Side-chain substitutions in a minibinder against an Enterococcus PIN domain protein

The target is a PIN domain-containing protein from Enterococcus, and the sequence used here may be just one domain of it. Its site is a largely helical surface, together with residues from both ends of the chain.

Target sequence: MTKYKAKRVVIDTNVILDYLLGRGSKSHQEAIKQIYNSSIYGLCEGVITASTLTDLFYILDGAAGVDARREVKKLIQVHTVLTVTEADCLQALDSTMTDFEDAVLAACAKRNQIDSLVTTNTADFESSGLIVYTVAEFVQQLKRG

Starting minibinder, 87 residues: MSKLSFDERFELYAEEMQERAEKAVKKLKSMGYSEKSIEEIISDALDIAFAYYESLAEEEDEDSDEIAAKSEEKKAEIIKRALKLLQ

All structures and binding effects described here are predictions, and none has been measured.

The starting binder meets the site with two helices. The first runs from target Tyr4, past Tyr41 and Ile40, to Gln77. The second passes over target Asn37, Tyr41 and Leu43 and reaches the C-terminal stretch from Leu142 to Gly145. Each mutant is made from the best design so far, called the reference, and is compared with it.

D44S changes an aspartate in the binder's second helix that forms a salt bridge with target Lys33 and both packs against and hydrogen-bonds to target Asn37. The substitution is computed to be favorable, and the mutant becomes the reference. Ser44 keeps the interactions with Asn37 but gives up the salt bridge, and elsewhere binder Glu16 loses its hydrogen bond to the backbone of target Tyr4. A small hydroxyl may satisfy Asn37 without the cost of stripping water from a carboxylate.

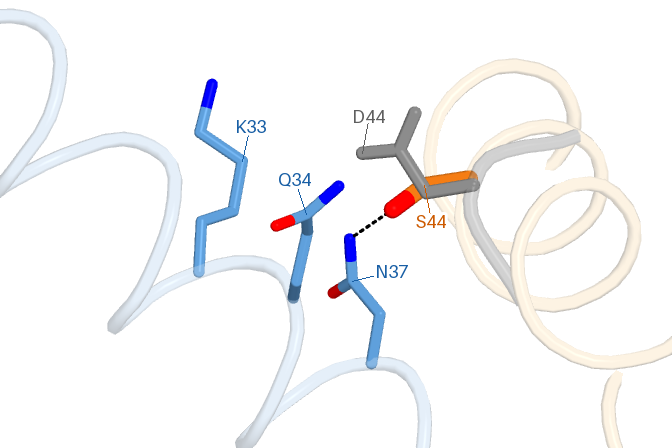
D44S beside target Lys33, Gln34 and Asn37, with the old side chain in gray, the new one in orange and target residues in blue. Here and below, any dashes link polar atoms that lie close in one sampled model; the text follows the consensus of the predictions, so the two can differ.

L56K replaces a leucine farther along the second helix that has no lasting contact with the target. This change is computed to be strongly favorable and is carried forward with D44S. Lys56 hydrogen-bonds to the backbone of target Arg144, and binder Tyr13 gains packing against target Lys3. The long, amine-tipped side chain probably suits the backbone oxygens near the target's C-terminus, to which leucine has no hydrogen bond to offer.

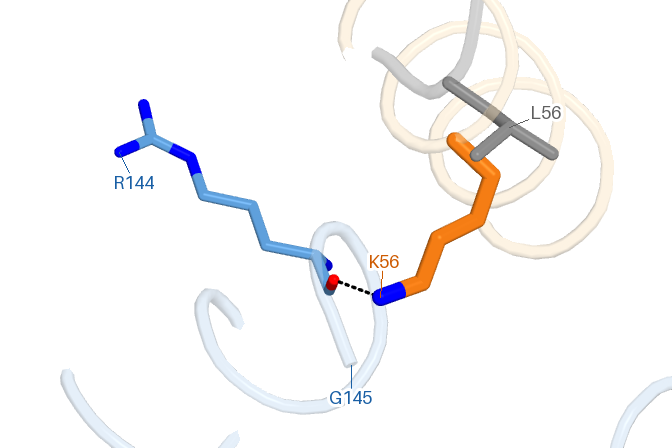
L56K with target Arg144 and Gly145.

E16K reverses the charge of a first-helix glutamate that, in the reference, rests against target Lys3. It is computed to be unfavorable and is set aside. Lys16 finds no stable partner, binder Tyr13 loses its packing against target Lys3 and Tyr4, and binder Met17 no longer packs against target Tyr41. A positive charge next to Lys3 may repel the target's N-terminal segment and loosen the contacts around it.

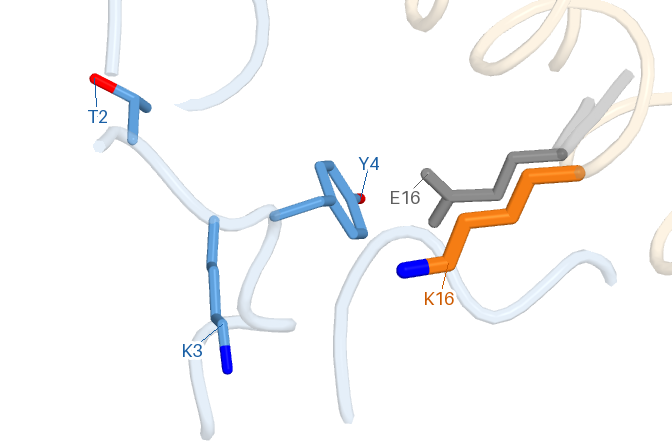
E16K with target Thr2, Lys3 and Tyr4.

Y13M removes the first-helix aromatic ring that lies against target Lys3 and Tyr4. The computed effect is strongly unfavorable, so Tyr13 stays. Met13 still touches Tyr4 but not Lys3, and a new contact between binder Arg9 and target Met1 does not make up the difference. The broad, rigid ring probably supports the target's N-terminal segment better than a narrow, flexible chain can.

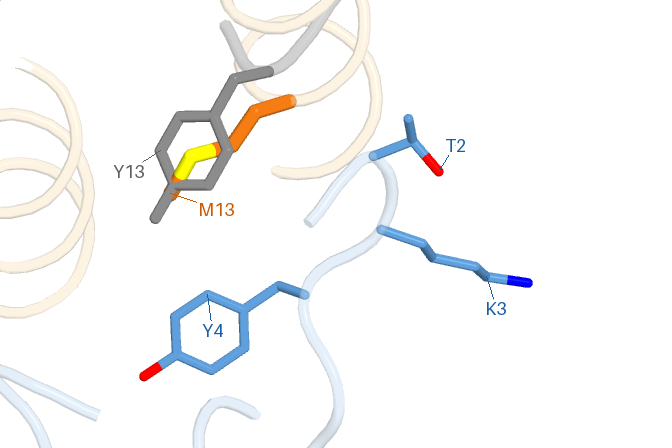
Y13M with target Thr2, Lys3 and Tyr4.

One turn earlier in the same helix, R9Y replaces an arginine that leans on target Thr2. The mutant is computed to be about level with the reference and is not kept. Tyr9 touches target Met1 as well as Thr2, while binder Tyr13 loses contact with target Lys3. The gain and the loss may offset each other.

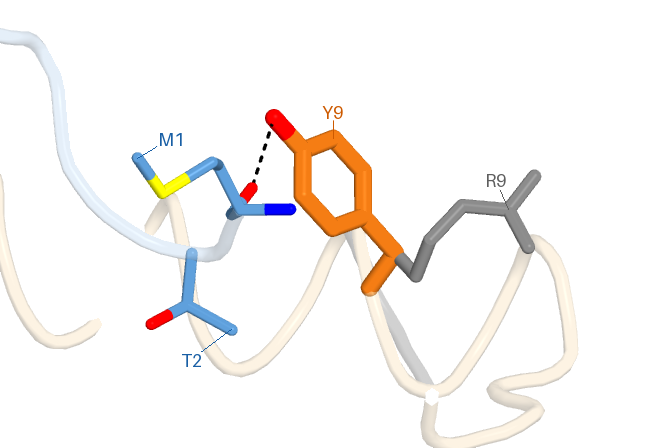
R9Y with target Met1 and Thr2.

R9L exchanges that same arginine, next to target Thr2, for an aliphatic side chain. Predicted binding hardly moves, and Arg9 remains. Leu9 keeps the Thr2 contact, and binder Tyr13 trades target Lys3 for Thr2. Since arginine, tyrosine and leucine fare alike, this contact seems to need neither a charge nor a particular shape.

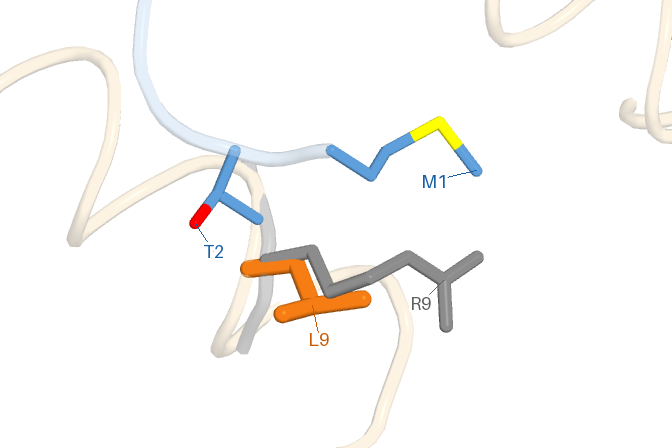
R9L with target Met1 and Thr2.

A51V enlarges a second-helix alanine that sits against target Lys143. The substitution is computed to be roughly neutral and is not adopted. Val51 touches the same lysine and binder Ala24 picks up target Ile40, but the backbone hydrogen bond between binder Tyr52 and target Lys143 disappears. The extra methyl groups reach no new target residue, which may be why they bring no net benefit.

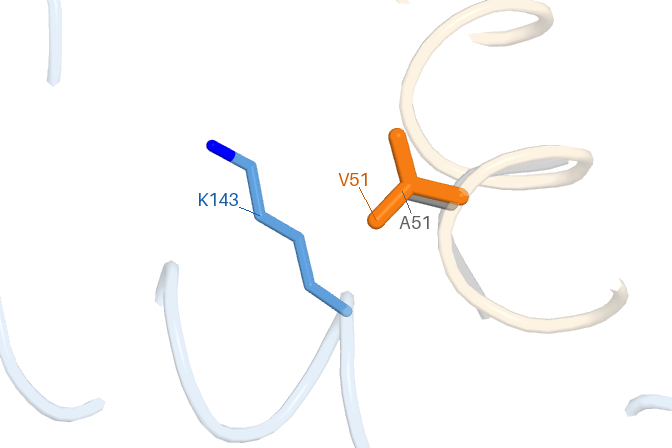
A51V with target Lys143.

M17Y alters a first-helix methionine that packs against target Tyr41 and also hydrogen-bonds to it through the binder's backbone. This mutant is computed to be strongly unfavorable and is dropped. Tyr17 retains the hydrogen bond but not the packing, and binder Tyr13 loses its packing against target Lys3 and Tyr4. A stiff ring probably cannot fit where methionine bends into place, and the disturbance seems to spread to the preceding helical turn.

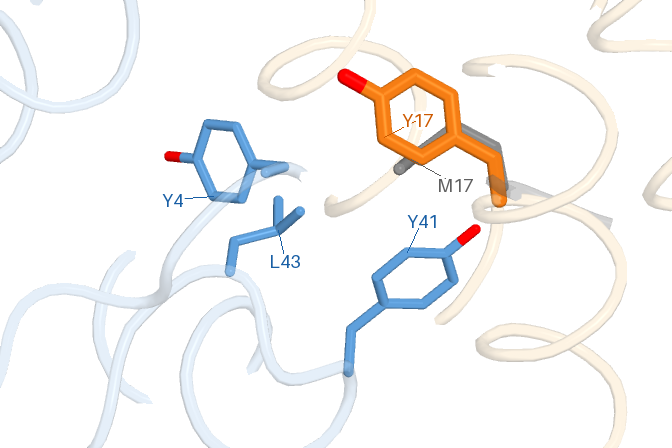
M17Y with target Tyr4, Tyr41 and Leu43.

A21E puts a carboxylate at a first-helix position where alanine lies against target Tyr41. The computed result is unfavorable, and the alanine is retained. Glu21 still touches Tyr41, but binder Met17 stops packing there. The binder surrounds this tyrosine mostly with nonpolar side chains, so a longer, charged residue may crowd its neighbors and be costly to bury.

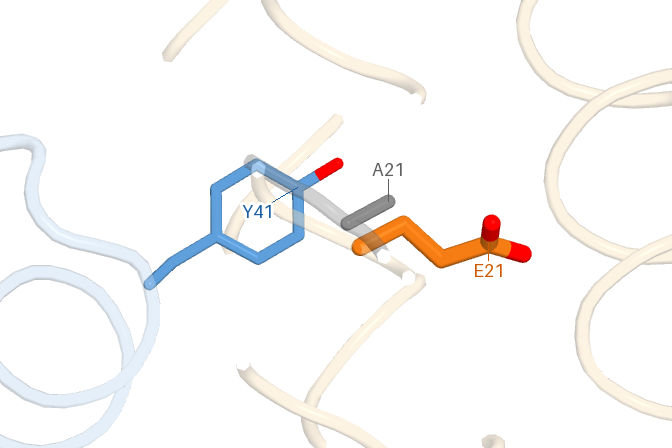
A21E with target Tyr41.

L4W lies in the loop near the binder's N-terminus, where leucine only grazes target Thr2. It is computed to make little difference, and the reference stands. Trp4 has no persistent contact with the target, and binder Tyr13 loses its contact with target Lys3. The position is probably too peripheral for a large ring to find a surface to settle on.

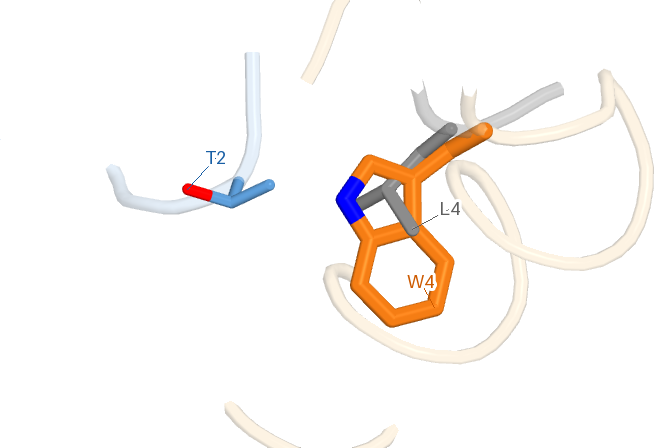
L4W with target Thr2.

A45L lengthens a second-helix alanine that faces target Tyr41. The change is computed to be strongly unfavorable and is discarded. Leu45 contacts target Asn37, Ser38, Tyr41 and Leu43, but binder Ser44 loses its hydrogen bond and packing with Asn37, and binder Met17 loses its packing with Tyr41. The leucine likely acts as a wedge, touching more of the target itself while holding its neighbors away.

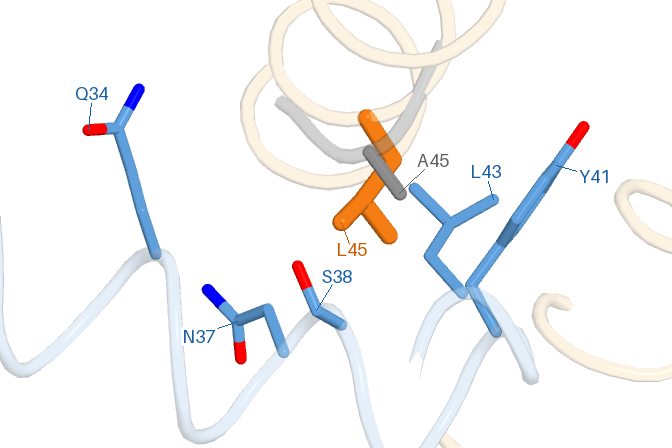
A45L with target Gln34, Asn37, Ser38, Tyr41 and Leu43.

M31H replaces the methionine near the end of the first helix that rests on target Gln77. The computed effect is negligible, so Met31 stays. His31 also rests on Gln77, although binder Lys27 no longer hydrogen-bonds to that residue's backbone. This edge of the interface appears to accept a polar ring about as readily as a nonpolar chain.

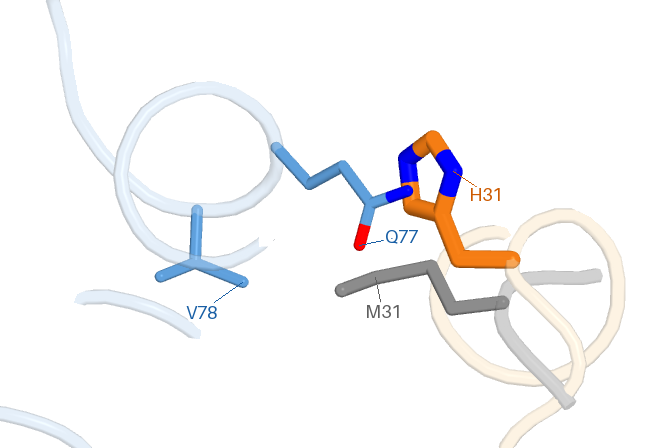
M31H with target Gln77 and Val78.

R20Q shortens a first-helix arginine that hydrogen-bonds to the backbones of target Tyr4 and Gly42 and lies along target Tyr41. The mutant is computed to be on a par with the reference and is not carried forward. Gln20 keeps the Tyr41 packing without the hydrogen bonds, and binder Ile48 loses touch with target Gln34. The contacts do not explain why these losses cost so little.

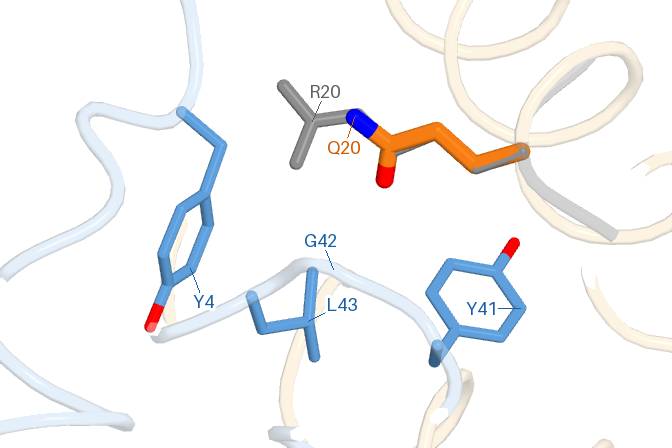
R20Q with target Tyr4, Tyr41, Gly42 and Leu43.

E16D takes one methylene out of the first-helix glutamate that rests against target Lys3. It is computed to be favorable and joins D44S and L56K in the reference. Asp16 keeps the Lys3 contact and hydrogen-bonds to the backbone of target Tyr4. Binder Tyr13 gains target Met1 and Thr2, and binder Ala24 gains target Ile40, though binder Met17 loses its packing against target Tyr41. Taken with E16K, this suggests that the position prefers a negative charge, with the shorter side chain holding it better against the target's backbone.

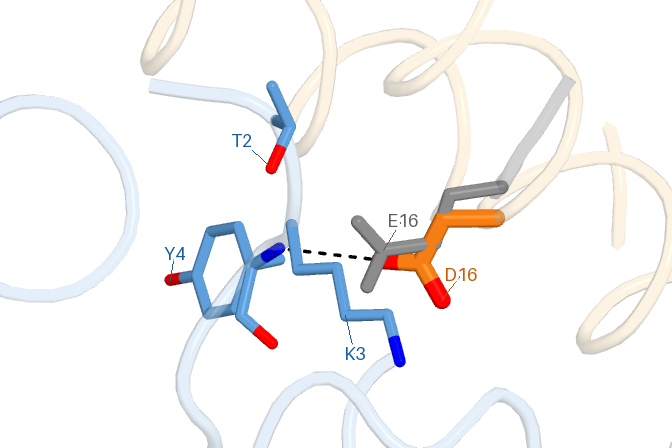
E16D with target Thr2, Lys3 and Tyr4.

R9Y is now made in the reference carrying Asp16, where binder Arg9 still leans on target Thr2. Once again it is computed to be neutral and is left out. Tyr9 touches only Thr2, and binder Tyr13 loses its packing against target Met1, Thr2 and Lys3. A ring at position 9 may compete with Tyr13 for the same stretch of target, although the lost contacts carry no clear predicted penalty.

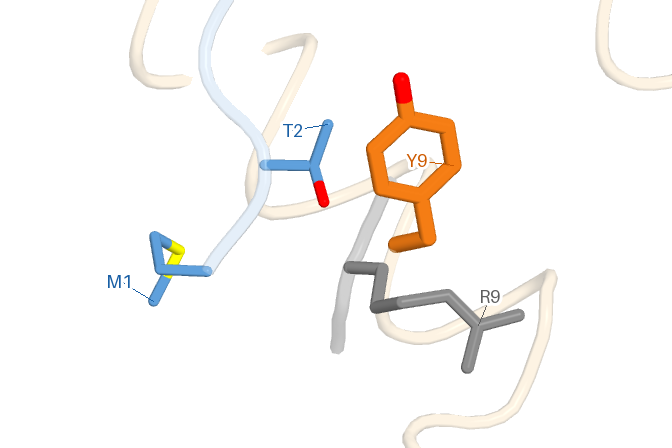
R9Y with target Thr2.

L46V trims a second-helix leucine that packs against target Tyr41. Computed binding is essentially unchanged, and Leu46 is kept. Val46 still reaches Tyr41. In the first helix, binder Met17 and Arg20 gain packing against target Tyr4, while binder Arg9, Leu12 and Tyr13 lose theirs against target Thr2. A smaller branched side chain seems sufficient here, and the distant shifts may cancel out.

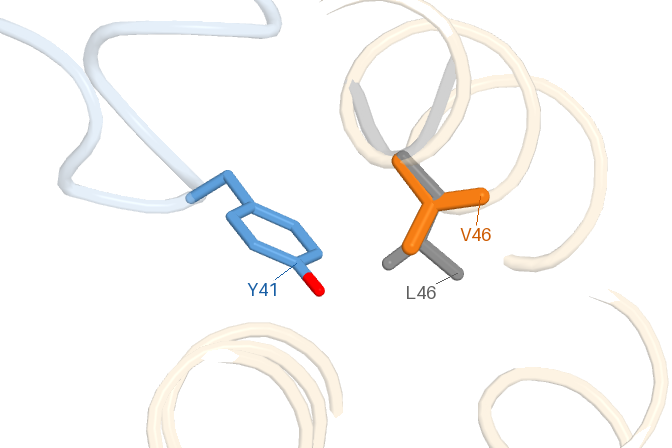
L46V with target Tyr41.

E59F replaces a glutamate late in the second helix that makes no sustained contact with the target. The substitution is computed to be neither favorable nor unfavorable, leaving the reference as it is. Phe59 does not engage the target either, though binder Met17 regains its packing against target Tyr41. The position probably lies just beyond the interface.

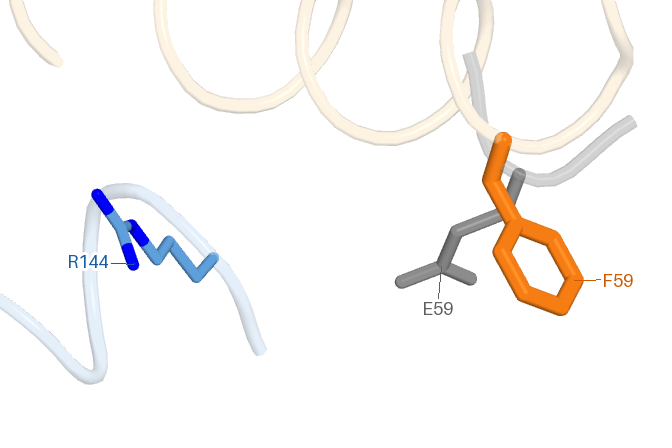
E59F with target Arg144.

The best design overall is E16D+D44S+L56K, whose binding is computed to be far more favorable than that of the starting design. Its interface is predicted with confidence.

Final sequence: MSKLSFDERFELYAEDMQERAEKAVKKLKSMGYSEKSIEEIISSALDIAFAYYESKAEEEDEDSDEIAAKSEEKKAEIIKRALKLLQ

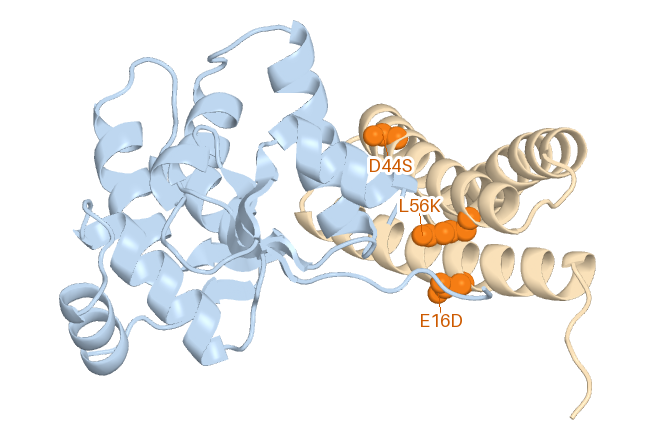
The final complex, with the target in pale blue, the binder in pale orange and the side chains changed by E16D+D44S+L56K as orange spheres.

The predictions favor a binder that fits closely around target Tyr41 and its neighbors Ile40 and Leu43. Binder Met17, Ala21, Ala24 and Leu28 in the first helix, and Ile41, Ile42, Ala45, Leu46, Ile48 and Ala49 in the second, form this nonpolar center. Among those varied, positions 21 and 45 do best as alanine, position 17 prefers flexible methionine to tyrosine, and position 46 takes leucine or valine. Beside this center, a small neutral serine at position 44 is preferred against target Asn37, even at the price of a salt bridge.

The predictions also favor holding both ends of the target chain. At the N-terminal end, that means an aromatic ring at binder position 13 lying along target Met1 to Tyr4, and a short acidic side chain at position 16 hydrogen-bonding to the Tyr4 backbone. At the C-terminal end, binder Tyr52, which was not varied, covers target Lys143 to Gly145, and a lysine at position 56 reaches the backbone of target Arg144. In the final model, binder Tyr52, Tyr53 and Lys56 also touch target Met1, so the second helix engages both ends.

The changes to avoid, by these predictions, are added bulk at binder positions 17 and 45, a glutamate at 21, a positive charge at 16 and loss of the ring at 13. The substitutions tried at positions 4, 9, 20, 31, 46, 51 and 59 leave computed binding about the same. A larger side chain that touches more of this target is not necessarily better, and each substitution should be judged by what happens to its neighbors' contacts as well as its own.